Side-chain swaps in a minibinder against a winged helix-turn-helix protein

A tryptophan is the most distinctive residue of this site, lying on a target helix that also presents a valine, a glycine and several charged side chains. The target is a winged helix-turn-helix domain-containing protein from Nocardioides, possibly just one domain of it, and the binder is a helical miniprotein of 67 residues. All structures and binding effects described here come from a prediction model, not from laboratory tests.

Target sequence: MLAVQDVRLDPETGQVWRGDDEIRLARKELQLLRALMARPGDIVTRGELMSEVWQTSFYTSSKTIDVHLGWLRRKLGDDPRNPTLITTHRGRGLRFETHAAGRGA

Starting binder sequence: PSLEEEMSELSPEEIDKFFDRMEKWAEKNGLPFPKYREYGFFLLPYMKEKYPEVTDETIKKIIKERQ

Co-folded model of the target and the binder:
């Protein structure tokens, strides 16, 4: 069981919760969330995400990450203009925050 | 399947091609297409929220189009 803030992810079943609410995610959204929650508080580079989720070390475009991140944030109720769960660190990568105090885009 | 599930089956290359088709579709329909740099993660949810012409069914058709 991965648990960070009020988000929980069961890696065996793929079940996800925000607080008491079970959240249904599409496959790439789940894989992206799992990659981030496995390293809470750490910046995960876009290259690492491409390798882990899309099994490619040669494709560097960020559009595929951004598409699934947009829906993932919406389904988690994470406002991308003021995120408290997943923050974007331009030029570096994404981070699943360990504390809800962040501001960012 | 949901739109999000269909999008999950696309490769990174197919996602790039989808955005090219989406931009052309928006131009053909007289809709502004926000620059990716400005909206990034927001782009598809933003377009669905702002433009009633942008529906899951429309996006699914664009996914399936051929050049």
């Amino acid at each position: 069981m991965l648990a960070v803030q009020d988000v929980r992810l069961d890696p065996e079943t793929g079940q996800v919760w925000r607080g008491d609410d079970e959240i249904r995610l599409a496959r790439k959204e789940l894989q992206l969330l799992r990659a981030l929650m496995a390293r809470p508080g750490d910046i995960v580079t876009r290259g690492e995400l491409m390798s882990e989720v899309w099994q490619t070390s040669f494709y560097t475009s960020s559009k595929t990450i951004d598409v699934h991140l947009g829906w993932l944030r919406r389904k988690l109720g994470d406002d991308p203009r003021n995120p408290t769960l997943i923050t974007t660190h331009r030029g570096r990568g994404l981070r699943f925050e360990t504390h809800a105090a962040g501001r960012g885009a | 399947p949901s739109l999000e599930e269909e999008m999950s089956e696309l490769s990174p290359e197919e996602i790039d091609k989808f955005f090219d088709r989406m931009e052309k579709w928006a131009e053909k329909n007289g809709l502004p297409f926000p620059k990716y740099r400005e909206y990034g993660f927001f782009l598809l949810p933003y377009m669905k929220e702002k433009y009633p012409e942008v529906t899951d069914e429309t996006i699914k058709k664009i996914i399936k189009e051929r050049q």

Each variant is built on, and compared with, the current lead, initially the starting binder. Swaps are always in the binder.

The first swap is Met7Ser, in helix 1, where the methionine rests against target Val67 and Trp71. With it, the binder is predicted to bind much less avidly. The model finds no reliable placement, probably because a small polar serine cannot cover this hydrophobic patch.

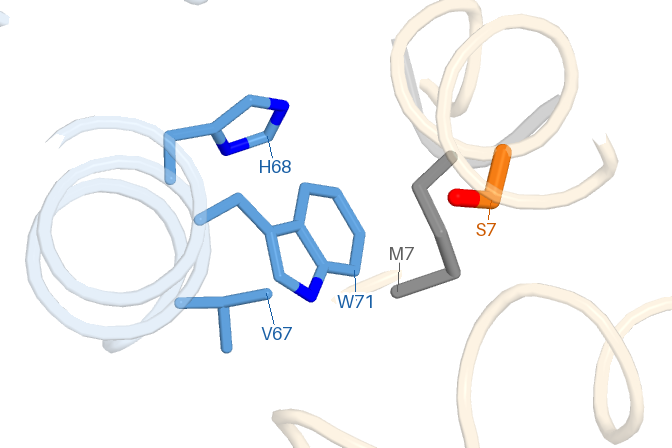
Met7Ser beside target Val67, His68 and Trp71, with the old side chain gray, the new one orange and target residues blue. Here and below, any dashes link polar atoms that lie close in one sampled model; some don't hold up in repeat predictions, and the text doesn't count them.

Glu4Trp and Met7Tyr come next. Glu4 lies against target Glu29, Trp71 and Lys75 and hydrogen-bonds to the tryptophan. If both swaps were made, predicted binding would be severely compromised. No dependable complex emerges; two large rings may crowd Trp71, but neither can be blamed individually.

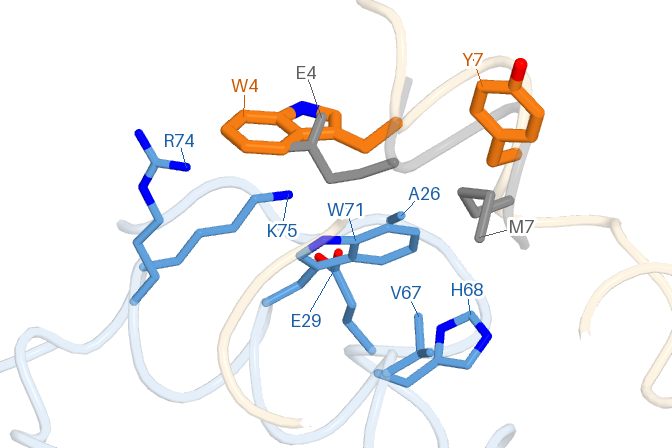
Glu4Trp and Met7Tyr near target Glu29, Val67, Trp71 and Lys75.

Leu3Phe and Glu5His alter helix 1 residues that touch target Trp71 and Ala26, respectively. For this variant, the predicted strength of binding shrinks sharply. The binder's position is again uncertain, leaving no contacts to show which swap is responsible.

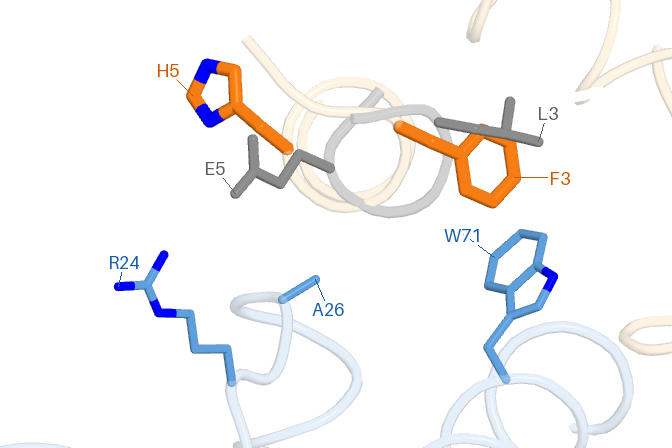
Leu3Phe and Glu5His with target Arg24, Ala26 and Trp71.

Glu4Lys accompanies Leu44Tyr, which replaces a helix 3 leucine lying against target Trp71. The modelled interface is likely far worse than that of the current lead, and no convincing arrangement is found. Repulsion between Lys4 and target Lys75 could contribute, as could the tyrosine's bulk.

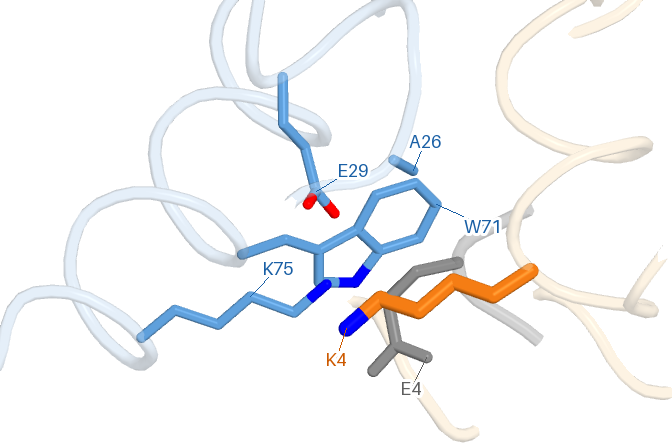
Glu4Lys among target Ala26, Glu29, Trp71 and Lys75.

Phe41Arg changes a loop residue that sits against target Asp66, Arg73 and Thr88. With this swap, the binder is predicted to bind more avidly, and it becomes the current lead. Arg41 only grazes target Pro80, while binder Leu43 reaches Val67 and binder Pro45 reaches Trp71. Binder Tyr36 loses its hydrogen bond to Asp66, and binder Phe42 leaves Pro80. Removing the ring from a charged patch may let its neighbours settle onto the target helix.

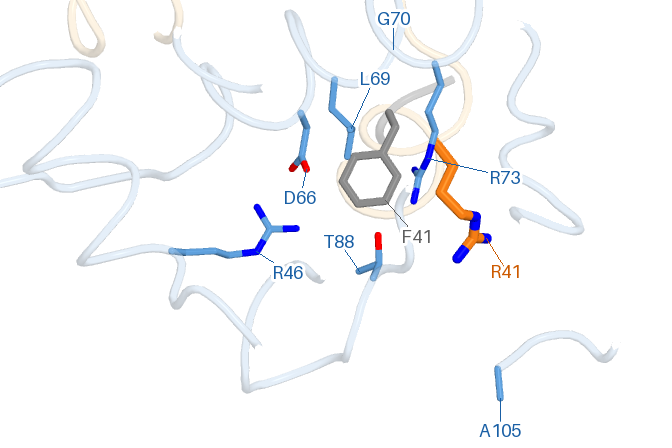
Phe41Arg near target Asp66, Arg73 and Thr88.

Glu4Ser revisits the glutamate beside target Trp71, together with Ala26Phe in helix 2 and Lys48Gln in helix 3, neither position having a steady target contact. Binding is expected to improve, and all three swaps are carried forward. Ser4 hydrogen-bonds to target Glu29 and Lys75 and still touches Trp71. Binder Ile15 gains Val67, and the Tyr36 bond returns. Removing a negative charge beside Glu29 plausibly helps, though the other two swaps may act through the fold.

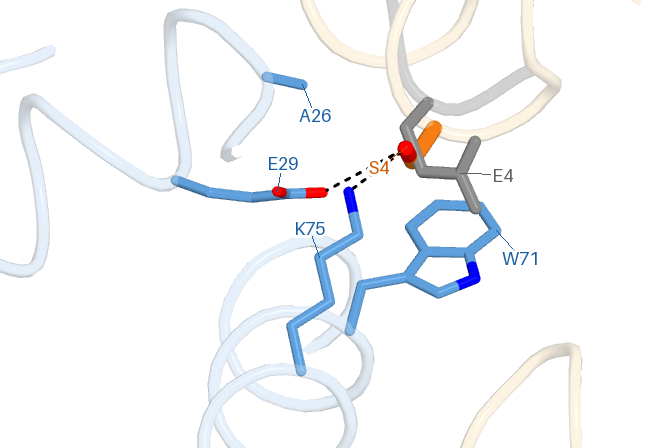
Glu4Ser with target Ala26, Glu29, Trp71 and Lys75.

Leu3Phe is now made alone, replacing the leucine on target Trp71. Predicted binding weakens greatly. Phe3 still touches the tryptophan, but binder Met7 no longer does, and the Ile15 contact with Val67 and the Tyr36 bond disappear. The rigid ring seems to disturb the surrounding fit, which could also explain its earlier showing with Glu5His.

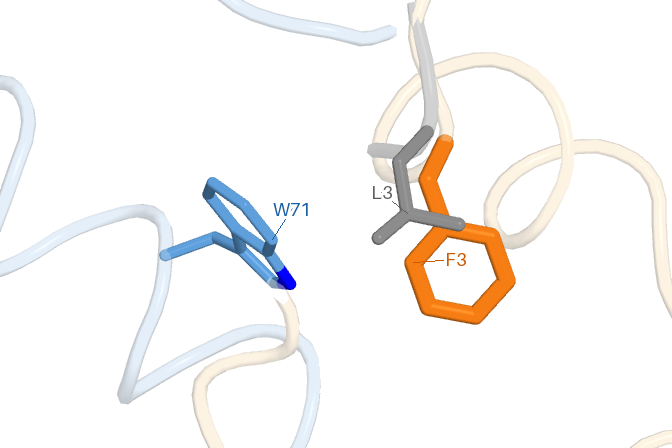
Leu3Phe against target Trp71.

Glu13Lys and Pro45Phe replace a helix 2 glutamate that brushes target Tyr59 and a helix 3 proline resting on target Arg74. The computed interface is likely much poorer than the current lead's. The binder shifts, with Lys13 still brushing Tyr59 and Phe45 finding no steady partner. Binder Tyr39 meets Gly70, Trp71 and Arg74, but Leu3, Ser4 and Ile15 lose contacts, suggesting that helix 1 is unseated.

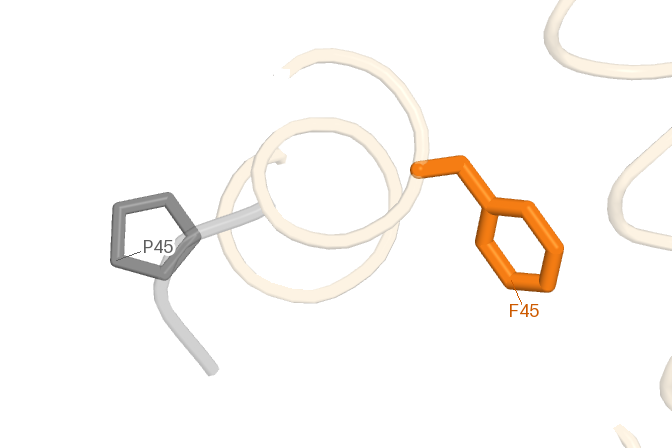
Pro45Phe, with the old binder laid onto the new pose and no target residue near enough to draw.

Glu13Lys and Pro45Phe are next joined by Leu44Ile, at the leucine touching target Trp71. This binder is expected to bind far less avidly. It also shifts: Lys13 settles on Tyr59 and binder Arg37 on Pro80, but neither Ile44 nor Phe45 holds the target. Binder Met7 and Ile15 both leave Val67, so peripheral contacts apparently replace central ones.

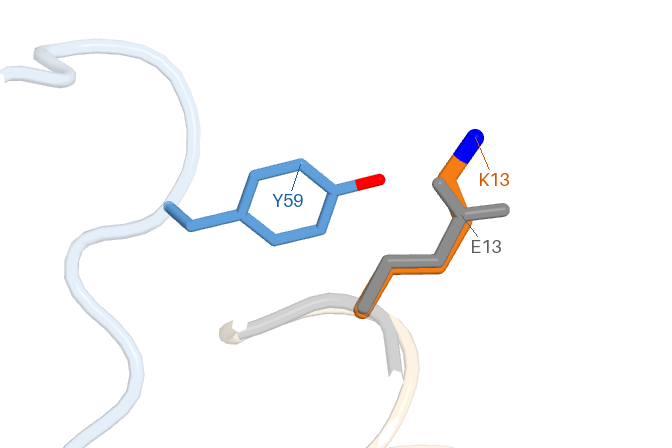
Glu13Lys beside target Tyr59.

Leu3Gly alters the leucine on target Trp71, and Asp16Glu lengthens a helix 2 residue that hydrogen-bonds to target Tyr59 and Ser61. With both in place, predicted binding is badly compromised. The model cannot place the binder with confidence. Glycine offers no side chain and loosens helices, while glutamate may overshoot the hydrogen bonds; either could suffice.

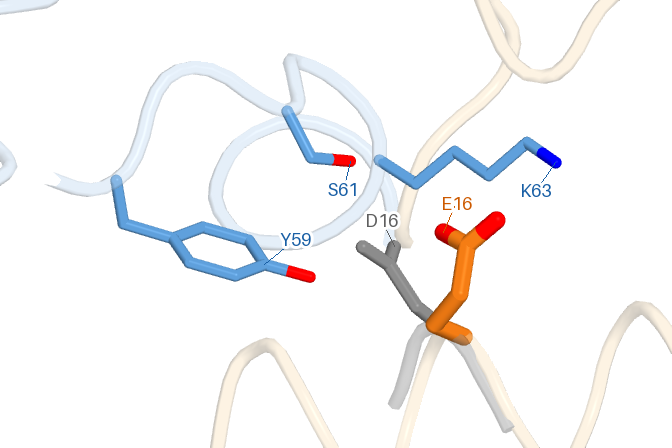
Asp16Glu near target Tyr59, Ser61 and Lys63, with the variant laid onto the earlier design's pose.

Glu13Lys, at the residue skimming target Tyr59, is paired with Arg41Gly, where the current lead's arginine lies on target Pro80. The predicted strength of binding persists, and the lead is unchanged. Lys13 skims Tyr59 and Gly41 just reaches Asp66. The arginine thus seems dispensable, and Lys13 alone is unlikely to explain the two shifted complexes.

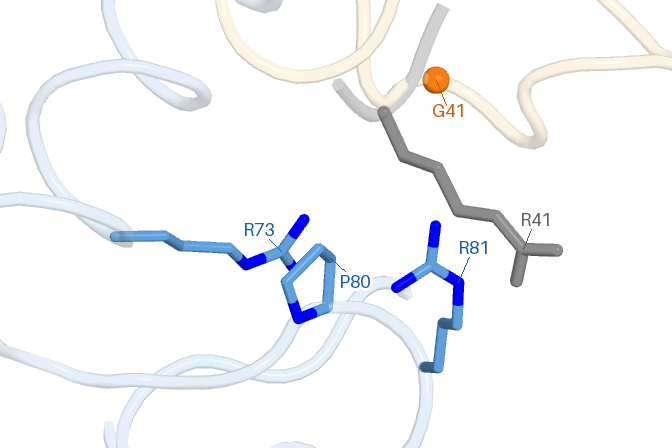
Arg41Gly near target Arg73, Pro80 and Arg81.

Leu10Tyr changes a loop residue at the edge of target Trp54, and Pro45Asn replaces the proline on target Arg74. The modelled interface is likely worse than the current lead's. Tyr10 remains marginal, and Asn45 adds a hydrogen bond to Arg74, but binder Met7 loses Val67. An exposed hydrogen bond may be poor compensation for hydrophobic contact.

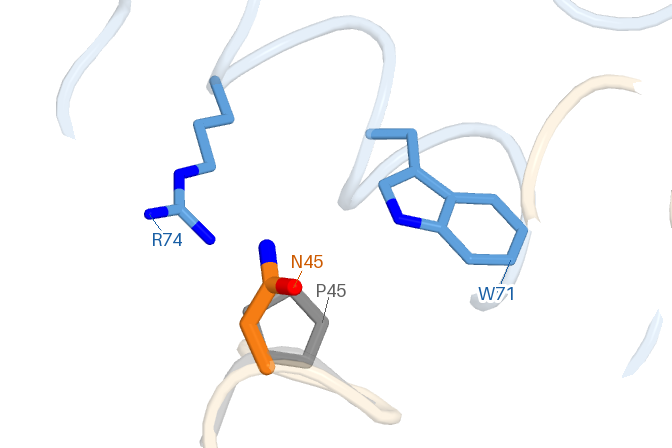
Pro45Asn with target Trp71 and Arg74.

Phe42Asn is combined with Pro45Phe. In the current lead, loop residue Phe42 lies against target Pro80 and Arg81, and Pro45 against Arg74. The binder is predicted to bind more avidly, and both swaps are kept. Asn42 hydrogen-bonds to the backbone of target Val67, while Phe45 covers Gly70, Trp71 and Arg74, where glycine leaves room for a ring. Binder Arg41 nears the like-charged Arg81, and the Ile15 contact with Val67 and the Tyr36 bond lapse. Since Phe45 found no partner alongside Phe42, the smaller Asn42 may be what lets it seat, though those variants also carried Lys13.

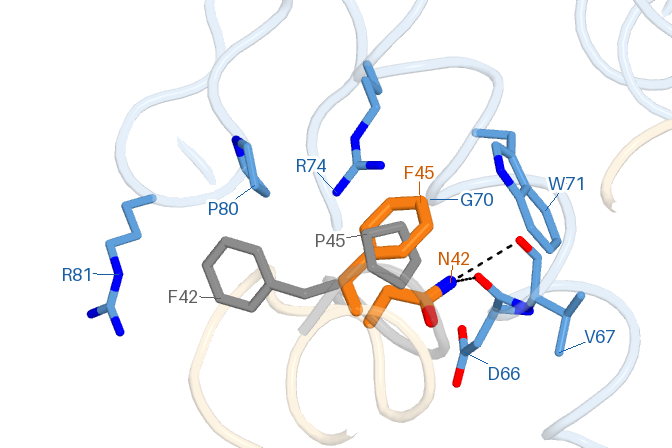
Phe42Asn and Pro45Phe with target Val67, Gly70, Trp71, Arg74 and Pro80.

Pro12Leu, Arg41Glu and Asn42Gln follow. Pro12, in helix 2, nestles among target Met50, Trp54, Tyr59 and Thr64; Arg41 adjoins Arg81; and Asn42 bonds to Val67. Binding is expected to be largely untouched, so the lead stands. Leu12 keeps all but Tyr59, and Gln42 moves to Pro80. Glu41 forms a salt bridge with target Arg73 but sits near the negative Asp66. The Tyr36 bond returns while binder Met7 leaves Val67, so gains and losses may cancel.

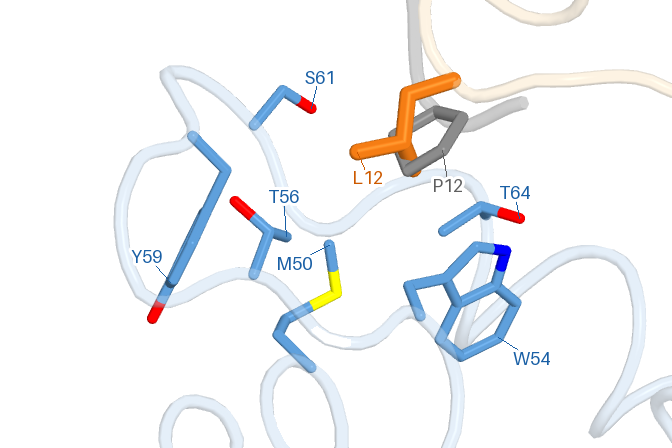
Pro12Leu among target Met50, Trp54, Tyr59 and Thr64.

Arg37Val changes a loop residue that only just reaches target Asp66, and Phe45Tyr adds a hydroxyl to the ring over Gly70, Trp71 and Arg74. Predicted binding strength shrinks. Val37 makes no steady contact, while Tyr45 hydrogen-bonds to Trp71 and Arg74 but leaves Gly70. The hydroxyl may displace the ring, although losing the arginine could matter too.

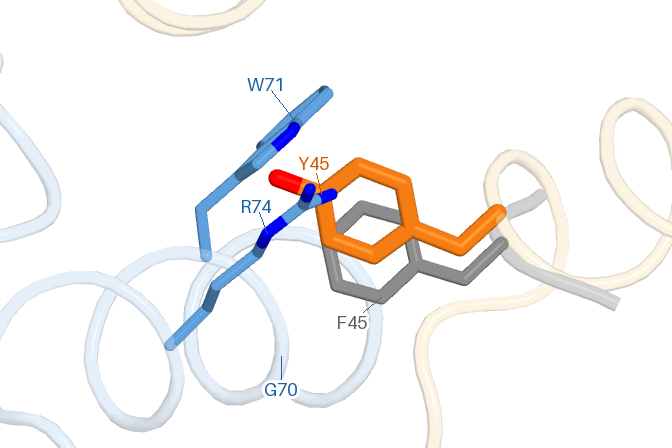
Phe45Tyr beside target Gly70, Trp71 and Arg74.

Leu3Gln and Arg37Lys replace the leucine on target Trp71 and the arginine near target Asp66. The computed interface is likely poorer than the current lead's. Gln3 retains the tryptophan contact, and Lys37 has no steady partner. A polar amide may suit the indole ring less well, but the contacts do not settle the cause.

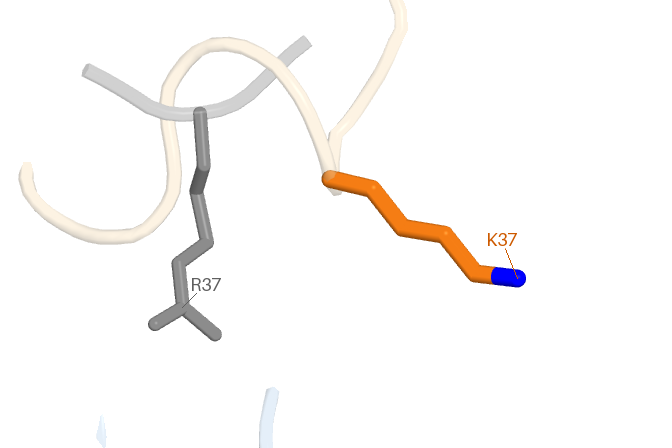
Arg37Lys, with the old binder laid onto the new pose and no target residue close enough to show.

Met7Phe replaces the methionine on target Val67 and Trp71, and Phe33Tyr changes a loop residue without steady target contact. The binder is predicted to bind more avidly, and this variant becomes the current lead. Phe7 touches the same two residues, and Tyr33 stays off the target. Binder Arg41 moves away from Arg81, and Asn42 loses its backbone bond. Phenylalanine may fill the patch more fully, though it is not tested alone; the earlier Tyr7 differed in carrying a hydroxyl and having Trp4 beside it.

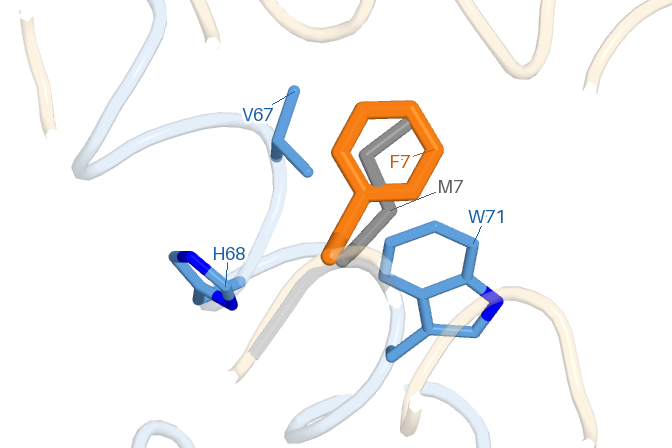
Met7Phe against target Val67, His68 and Trp71.

This last variant is the best overall, with a confidently modelled interface and predicted binding far better than the starting binder's. It carries Glu4Ser, Met7Phe, Ala26Phe, Phe33Tyr, Phe41Arg, Phe42Asn, Pro45Phe and Lys48Gln.

Final binder sequence: PSLSEEFSELSPEEIDKFFDRMEKWFEKNGLPYPKYREYGRNLLFYMQEKYPEVTDETIKKIIKERQ

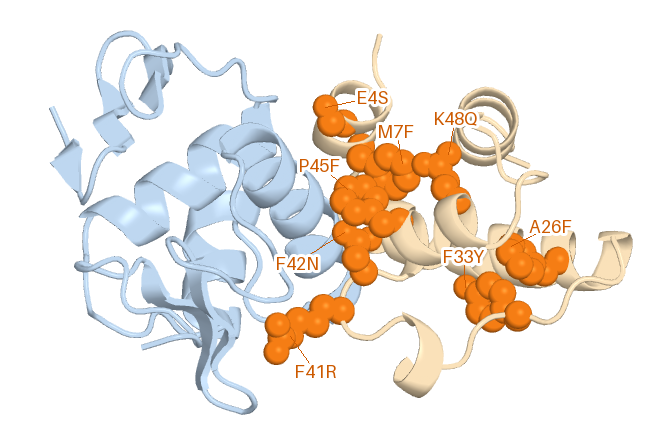
The final complex, with the target pale blue, the binder pale orange and side chains that differ from the start as orange spheres.

The predictions favor a binder that surrounds target Trp71 and neighbouring Val67 with well-fitted hydrophobic side chains: leucine at binder positions 3 and 44, and phenylalanine at 7 and 45, the latter with a polar residue at 42. A small serine at 4 suits target Glu29 and Lys75. The other supports are retained rather than tested singly. Binder Ser8 bonds to the backbone of target Arg27 and Lys28, and binder Glu9 pairs with Arg27. In helix 2, Pro12 sits by target Met50 and Trp54, Ile15 meets Thr64, Asp16 bonds to Ser61, and Phe19 covers Lys63 and Val67. Position 41 appears tolerant once its ring is gone, although the final arginine lies near the like-charged target Arg73.

The predictions argue most clearly against serine at 7 and phenylalanine at 3. Less certainly, since these swaps came in combinations, they disfavor large residues at 4, glycine or glutamine at 3, replacing Leu44, and trading hydrophobic cover at 45 for hydrogen bonds.